Biochemist: What is the target, and where does the binder sit?

Structural biologist: It is a TraB family protein from Bacillales, possibly a single domain. The site combines helices rich in hydrophobic side chains with largely polar loops. All structures and binding outcomes here are computed predictions, with nothing measured in an assay.

Biochemist: The target sequence is: MLNIKPTIFILGTDHFSGHDNGDMFQSEKQDMLSNRKQNEIKEVIACLKKFEPTKVALEYPQELQSDLNERYVSYLNKDYTLTINEFDQIGLRLAKECKHNQVYAVDWNKDQKDIPDMSKWKDTDLFKEVTKIGEDLLYATNTYKQNHSLKDFLLWLNQTPNILKNQEIYMKLALVGNENNPDGATWTAKYWYYRNMLIYKNLVNLIDNKEERIFVLYGFGHLHLLLQFLRESGIFDVKVASDYLS

The starting minibinder, our initial template, is: FLFFFLLLQLSAPLRDIAFDLIDKFKEAKKKGKDDTEPVFESIKKLAKHYKRFSSFFSFLLESLRKQS

In silico complex, binder last:
Amino acid sequence: MLNIKPTIFILGTDHFSGHDNGDMFQSEKQDMLSNRKQNEIKEVIACLKKFEPTKVALEYPQELQSDLNERYVSYLNKDYTLTINEFDQIGLRLAKECKHNQVYAVDWNKDQKDIPDMSKWKDTDLFKEVTKIGEDLLYATNTYKQNHSLKDFLLWLNQTPNILKNQEIYMKLALVGNENNPDGATWTAKYWYYRNMLIYKNLVNLIDNKEERIFVLYGFGHLHLLLQFLRESGIFDVKVASDYLS
Amino acid sequence: FLFFFLLLQLSAPLRDIAFDLIDKFKEAKKKGKDDTEPVFESIKKLAKHYKRFSSFFSFLLESLRKQS
């Protein structure tokens, strides 16, 4: 007897704006609206369409579902020009090509009490070490992006070594503080893990039947925890970038 | 790094607003410093309104003032 499960395909992305380079004031090197970049986005969408999604889920707060759908409907009616961001350029375009009536907001990021402010850690030795690791990761990511097609970049970004390297940053941040004030562990457990657990819950709530095929586009930093929760749940058959972008 | 890491913690609407303000600053800087003050005022209001992210918006404001 086949054990039929809904399928979920989660794709991590970086932000398409030039601000992703770690230098928010650097002149844009490439325009995501150029003909060449638009053709690269079309190539990615063609690959993603082979997943045959029944729902497209995006990194928007769930409470703004109506605003997201108004944007999508306006796009369908040619009353909205897509911005450069990845949720417009990949998410809305994929949903349109699959003839979906709506897209889904699944992010949770509400205010919480007693979450430490990590910006106060900037001068600690441990945070400086984390910063160096993060800068090396950003440099490698931007170098790969500059030298490869968008499809190959997204495939590379979503491979296990990159997912694990990004997660190491959060694990090192968890070590910030001391026995009396373990602020790093508090931030990681009470904010970062909790937020990703609630995103997971919102993804499960999208299931209307066991034939659902949910495509999820999310910031790459979430991928480790979301994959962990999705795989541990036993609810989904989980697909990743190597299944569709190779 | 710290700026982009903090950006990833924002909700999508706040992240979009932060990027929009950075873009408005870049355009205003081309025209002269009198045109950048409305951007700085918007950032100050966001820092007061969103207590959880006030340090982020204060950092953004400081960074943009260094570039003006």

What do F5L and S11V do together?

Structural biologist: They are predicted to weaken binding. The binder's Phe5 rests against the target's Met118, Ile169, Tyr170, Leu173 and Trp187, and its Ser11 against target Pro61. The variant cannot be placed reliably, so neither swap can be singled out.

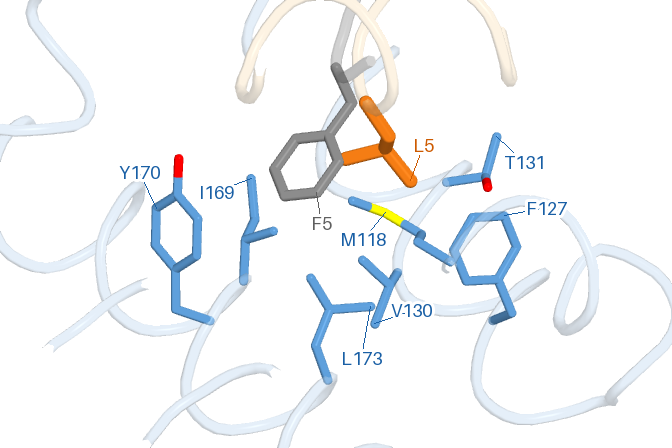
F5L near target Met118, Ile169 and Tyr170, with the old side chain gray, the new one orange and target residues blue. Dashes in these pictures mark polar contacts in a single prediction; the text goes by what most predictions agree on, which may be fewer bonds.

Biochemist: What about L10E with F19Y?

Structural biologist: The predicted effect is negative. Binder Leu10 grazes target Asn109 and Arg195, while binder Phe19 lies against target His15 and His19. There is no dependable model of the new contacts to explain the loss.

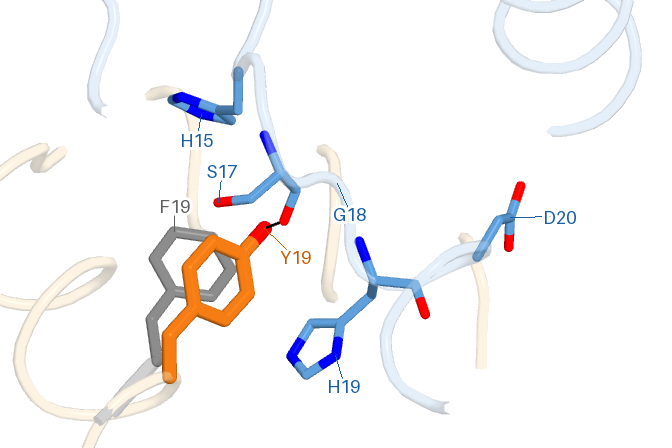
F19Y beside target His15, Ser17 and His19.

Biochemist: And L7W with F19D?

Structural biologist: This pair is predicted to strengthen binding and enters the template. Binder Leu7 has no lasting contact, whereas Trp7 reaches target His15, His19 and Asp20. Binder Asp19 keeps the phenylalanine's contacts and adds hydrogen bonds to target His15, Ser17 and His19. Both a broad ring and a carboxylate plausibly suit this histidine-bearing loop.

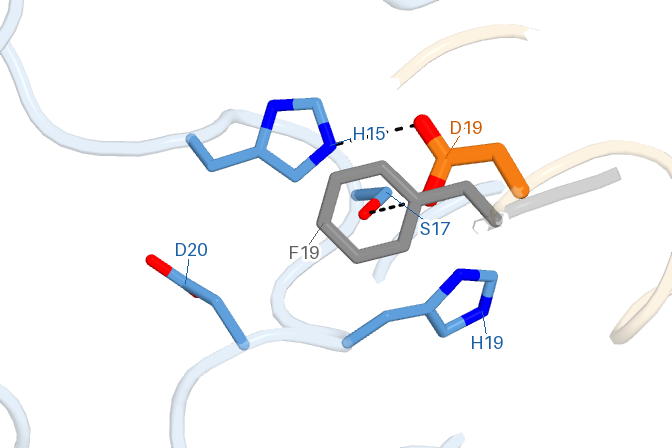
F19D beside target His15, Ser17 and His19.

Biochemist: How do W7Q, S11I, D19H and L60I fare?

Structural biologist: They are predicted to be strongly deleterious, and the variant's placement is uncertain. The binder gives up the Trp7 ring, the Asp19 carboxylate and Ser11, which in the template hydrogen-bonds to target Asp107 and Asn109. Any of these could matter; binder Leu60 only brushes target Met24.

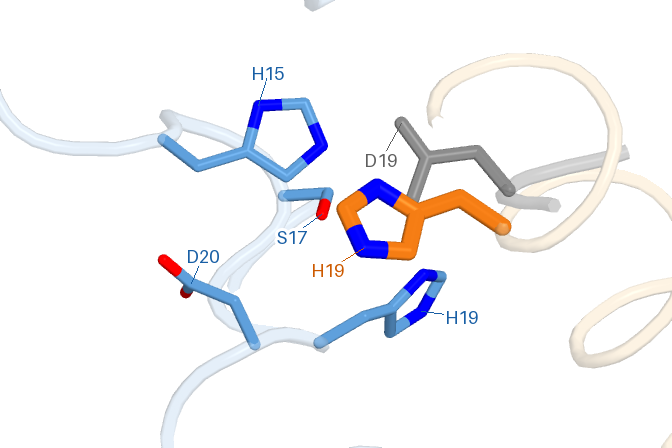
D19H overlaid on the template's pose, with target His15, Ser17 and His19.

Biochemist: What happens with S11Y, D23N, F25N and Q67R?

Structural biologist: Binding is predicted to weaken sharply. In the template, binder Asp23 forms a salt bridge with target Lys29, and binder Phe25 and Gln67 both touch the target's own Phe25. Tyrosine may also be too bulky to replace binder Ser11, but no trustworthy structure is available to settle that.

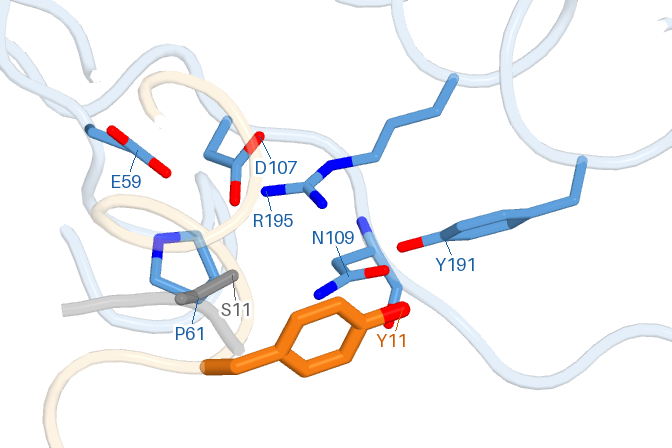
S11Y overlaid on the template's pose, with target Pro61, Asp107 and Asn109.

Biochemist: And F1Y plus R52H?

Structural biologist: The pair is predicted to be deleterious. Binder Tyr1 keeps target Thr131 and Gly134 but loses Leu138 and Ile169. Binder Arg52 hydrogen-bonds to target Asn109, Lys110 and Tyr191, whereas His52 bonds only to target Asp111, through its own backbone. Binder Asp19 also loses its bond to target His15, so the cost may be shared.

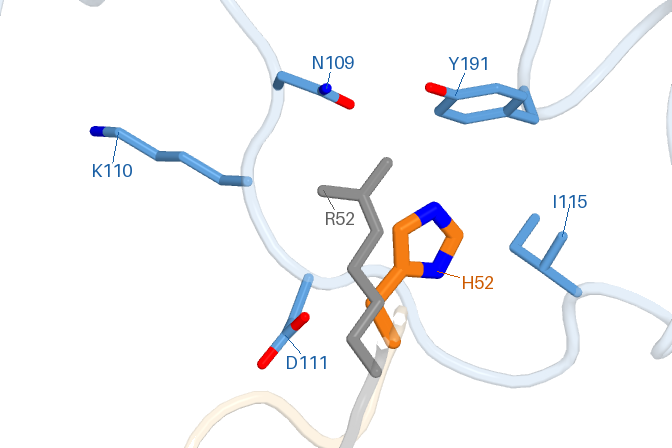
R52H among target Asn109, Lys110, Asp111 and Tyr191.

Biochemist: What comes of F4Y and L10M?

Structural biologist: Their predicted effect is positive, and both are carried forward. Binder Tyr4 retains target Leu138 and trades Asp20 for Gly22 and Met24; its hydroxyl may suit the edge of that polar loop. Binder Met10, like the leucine, just skims target Glu59, Asn109 and Arg195. Some contacts elsewhere fade, and the source of the gain is unclear.

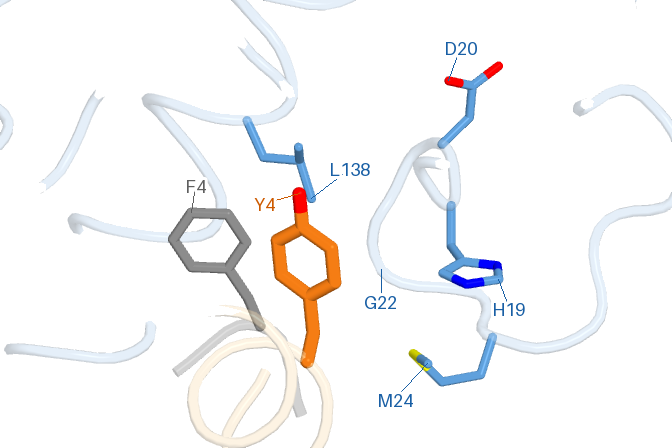
F4Y with target Asp20, Gly22, Met24 and Leu138.

Biochemist: How about L2I, Q9E, M10K and K51L?

Structural biologist: These are predicted to weaken binding greatly, leaving no reliable arrangement. Binder Leu2 normally meets target Met118, Ser119, Lys122 and Phe127. Binder Gln9 lies against target Trp187 and Trp192, bonds to Tyr170, and uses its backbone to hold Asn109, Tyr191 and Arg195. A charge in those aromatic surroundings may be costly. Binder Met10 and Lys51 have little or no contact to lose.

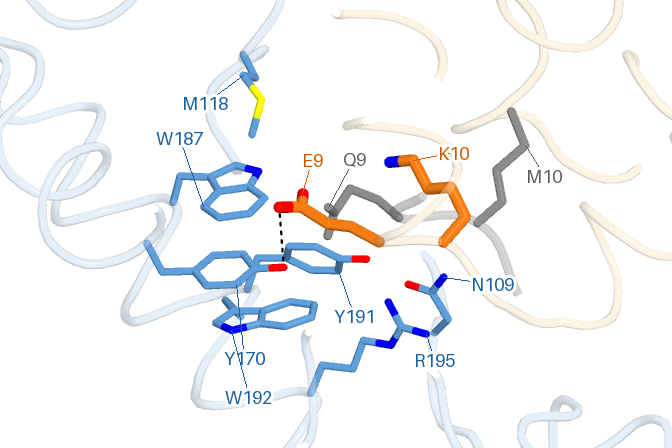
Q9E and M10K near target Tyr170, Trp187, Tyr191 and Arg195.

Biochemist: What of F5M with S11W?

Structural biologist: The predicted effect is strongly negative. The binder loses the Phe5 ring from the hydrophobic patch around target Met118, and the Ser11 hydroxyl beside target Asp107 and Asn109. Tryptophan might crowd that loop, though the variant's position is unresolved.

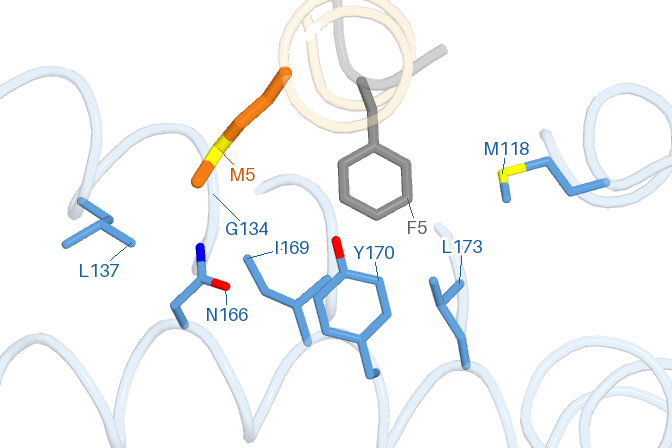
F5M among target Met118, Ile169, Tyr170 and Leu173.

Biochemist: And L2W with K26E?

Structural biologist: This variant is predicted to weaken binding considerably. Binder Trp2 keeps target Met118 and Phe127, trades Ser119 and Lys122 for Val130, Thr131 and Leu173, and hydrogen-bonds to Thr131. Binder Glu26 loses the lysine's faint contacts. The binder shifts, breaking its Ser11 bond to target Asn109, so the larger ring may gain contacts at the expense of overall fit.

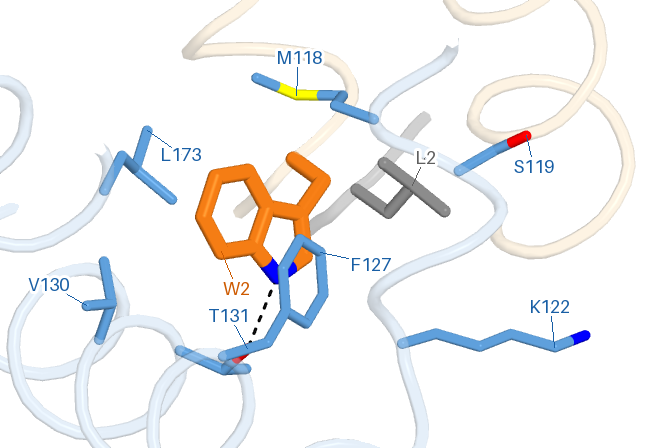
L2W with target Met118, Phe127, Val130 and Thr131.

Biochemist: What do R15N and R52K do?

Structural biologist: They are predicted to be highly deleterious. Binder Arg15 touches target His15 and forms a salt bridge with Glu59, while binder Arg52 hydrogen-bonds to target Asn109. Asparagine lacks the charge and lysine the branched donor group, either a possible cause, but the new contacts cannot be assigned.

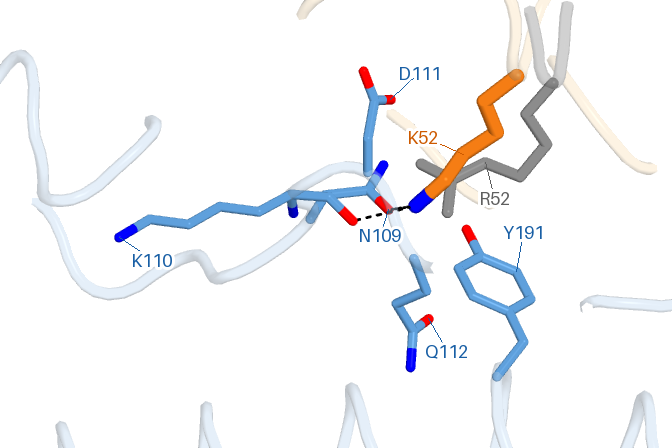
R52K near target Asn109, Asp111 and Tyr191.

Biochemist: What about S55N and L60I?

Structural biologist: Predicted binding weakens a great deal. Binder Ser55 hydrogen-bonds to target Ser119, and binder Leu60 leans on target Phe25. Such modest swaps hint at a close fit in at least one place, although no credible complex emerges to show it.

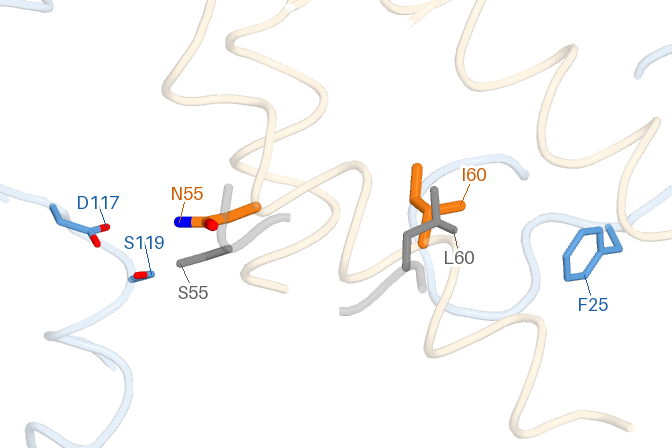
S55N and L60I with target Phe25, Asp117 and Ser119.

Biochemist: And K24E with E62F?

Structural biologist: They are predicted to be about neutral, so the template stays. Neither binder position engages the target consistently, before or after, which probably explains the tolerance.

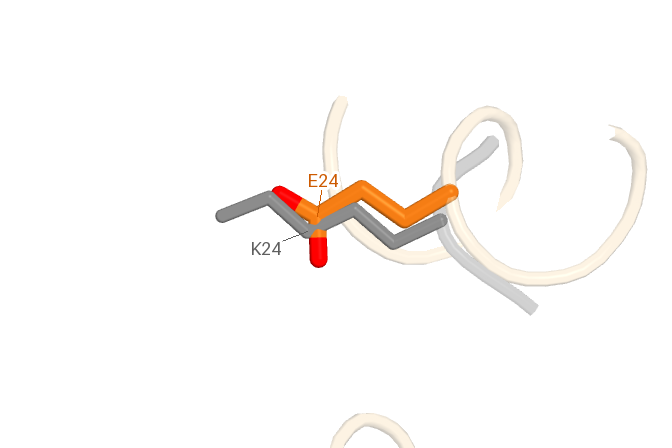
K24E, with no target residue near enough to draw.

Biochemist: What does F5L do alone?

Structural biologist: It is predicted to be beneficial and joins the template. Binder Leu5 keeps target Met118 and exchanges Ile169, Tyr170 and Leu173 for Phe127. Binder Phe1 gains target Val130 and Ile169, and binder Phe3 gains target Met24, though a few other contacts lapse. The smaller side chain may let its neighbors settle. This casts suspicion on S11V in the earlier pairing, albeit on a different template.

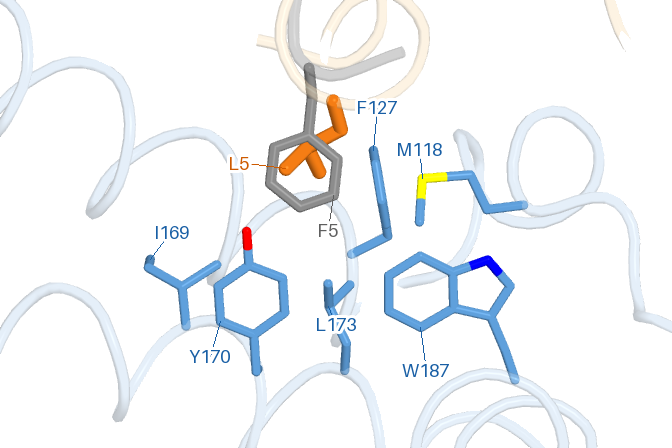
F5L among target Met118, Phe127, Ile169 and Leu173.

Biochemist: How do S11T and S63K fare?

Structural biologist: Their predicted effect is very negative. Binder Ser11 touches target Pro61 and bonds to Asn109, whereas binder Ser63 hardly reaches target Met24 and Phe25. Even threonine's extra methyl may be too much at position 11, though the variant lacks a convincing placement.

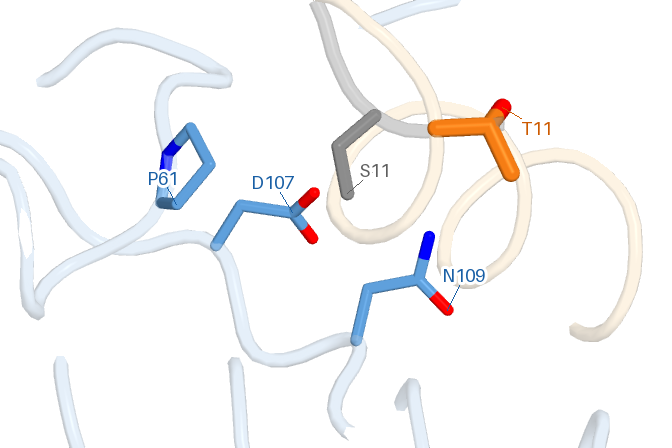
S11T overlaid on the template's pose, with target Pro61, Asp107 and Asn109.

Biochemist: And L8Q, D16E, K44E and S63K?

Structural biologist: Together they are predicted to strengthen binding, giving a new template. Binder Gln8 keeps the backbone bond to target Arg195 and adds a hydrogen bond to Asp20. Binder Glu16 replaces the aspartate's bond to target Asn85 with a salt bridge to Arg71. Either new pairing could help, while binder Glu44 and Lys63 make little or no contact. Since S63K is accommodated here, S11T looks the likelier cause of the previous loss.

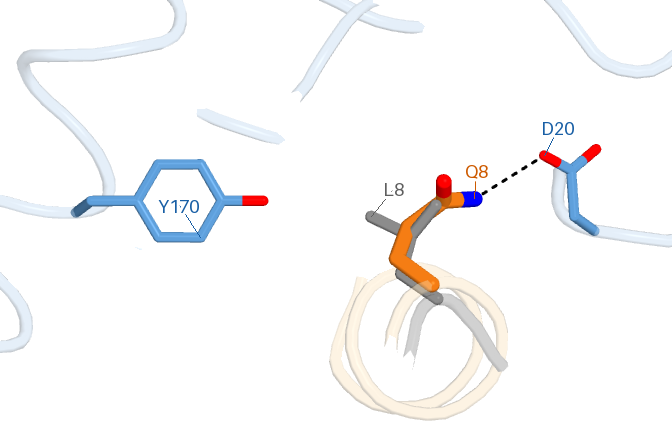
L8Q with target Asp20 and Tyr170.

Biochemist: Which design is best overall?

Structural biologist: That one, with predicted binding far stronger than at the start. It carries F4Y, F5L, L7W, L8Q, L10M, D16E, F19D, K44E and S63K.

Its sequence is: FLFYLLWQQMSAPLREIADDLIDKFKEAKKKGKDDTEPVFESIEKLAKHYKRFSSFFSFLLEKLRKQS

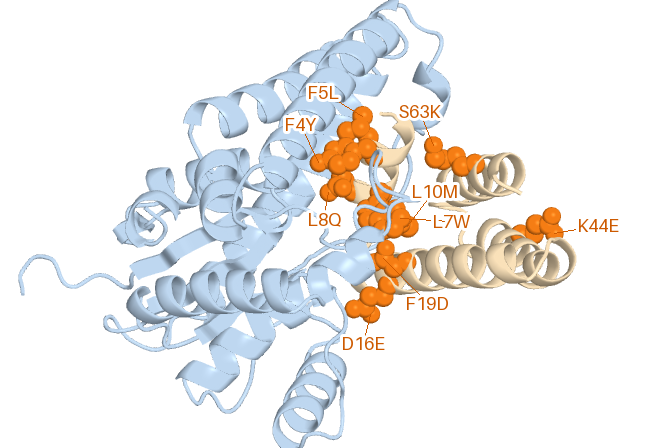
The final complex, with the target pale blue, the binder pale orange and side chains that differ from the start as orange spheres.

Biochemist: So what does this target want from a binder?

Structural biologist: The predictions favor hydrophobic binder residues Phe1, Leu2 and Leu5 against the target's helices, and binder Tyr4, Trp7, Gln8 and Asp19 offering rings and hydrogen bonds to the target loop around His19 and Asp20. They favor keeping binder Gln9, Ser11 and Arg52 bonded to target Asn109, and binder Ser55 to target Ser119. Binder Arg15 and Glu16 complement the charges of target Glu59 and Arg71.

They argue against enlarging binder Ser11, since every variant replacing it fares worse, though always alongside other swaps. More tentatively, they disfavor extra bulk at binder position 2, a charge at 9, and replacing the arginines at 15 and 52.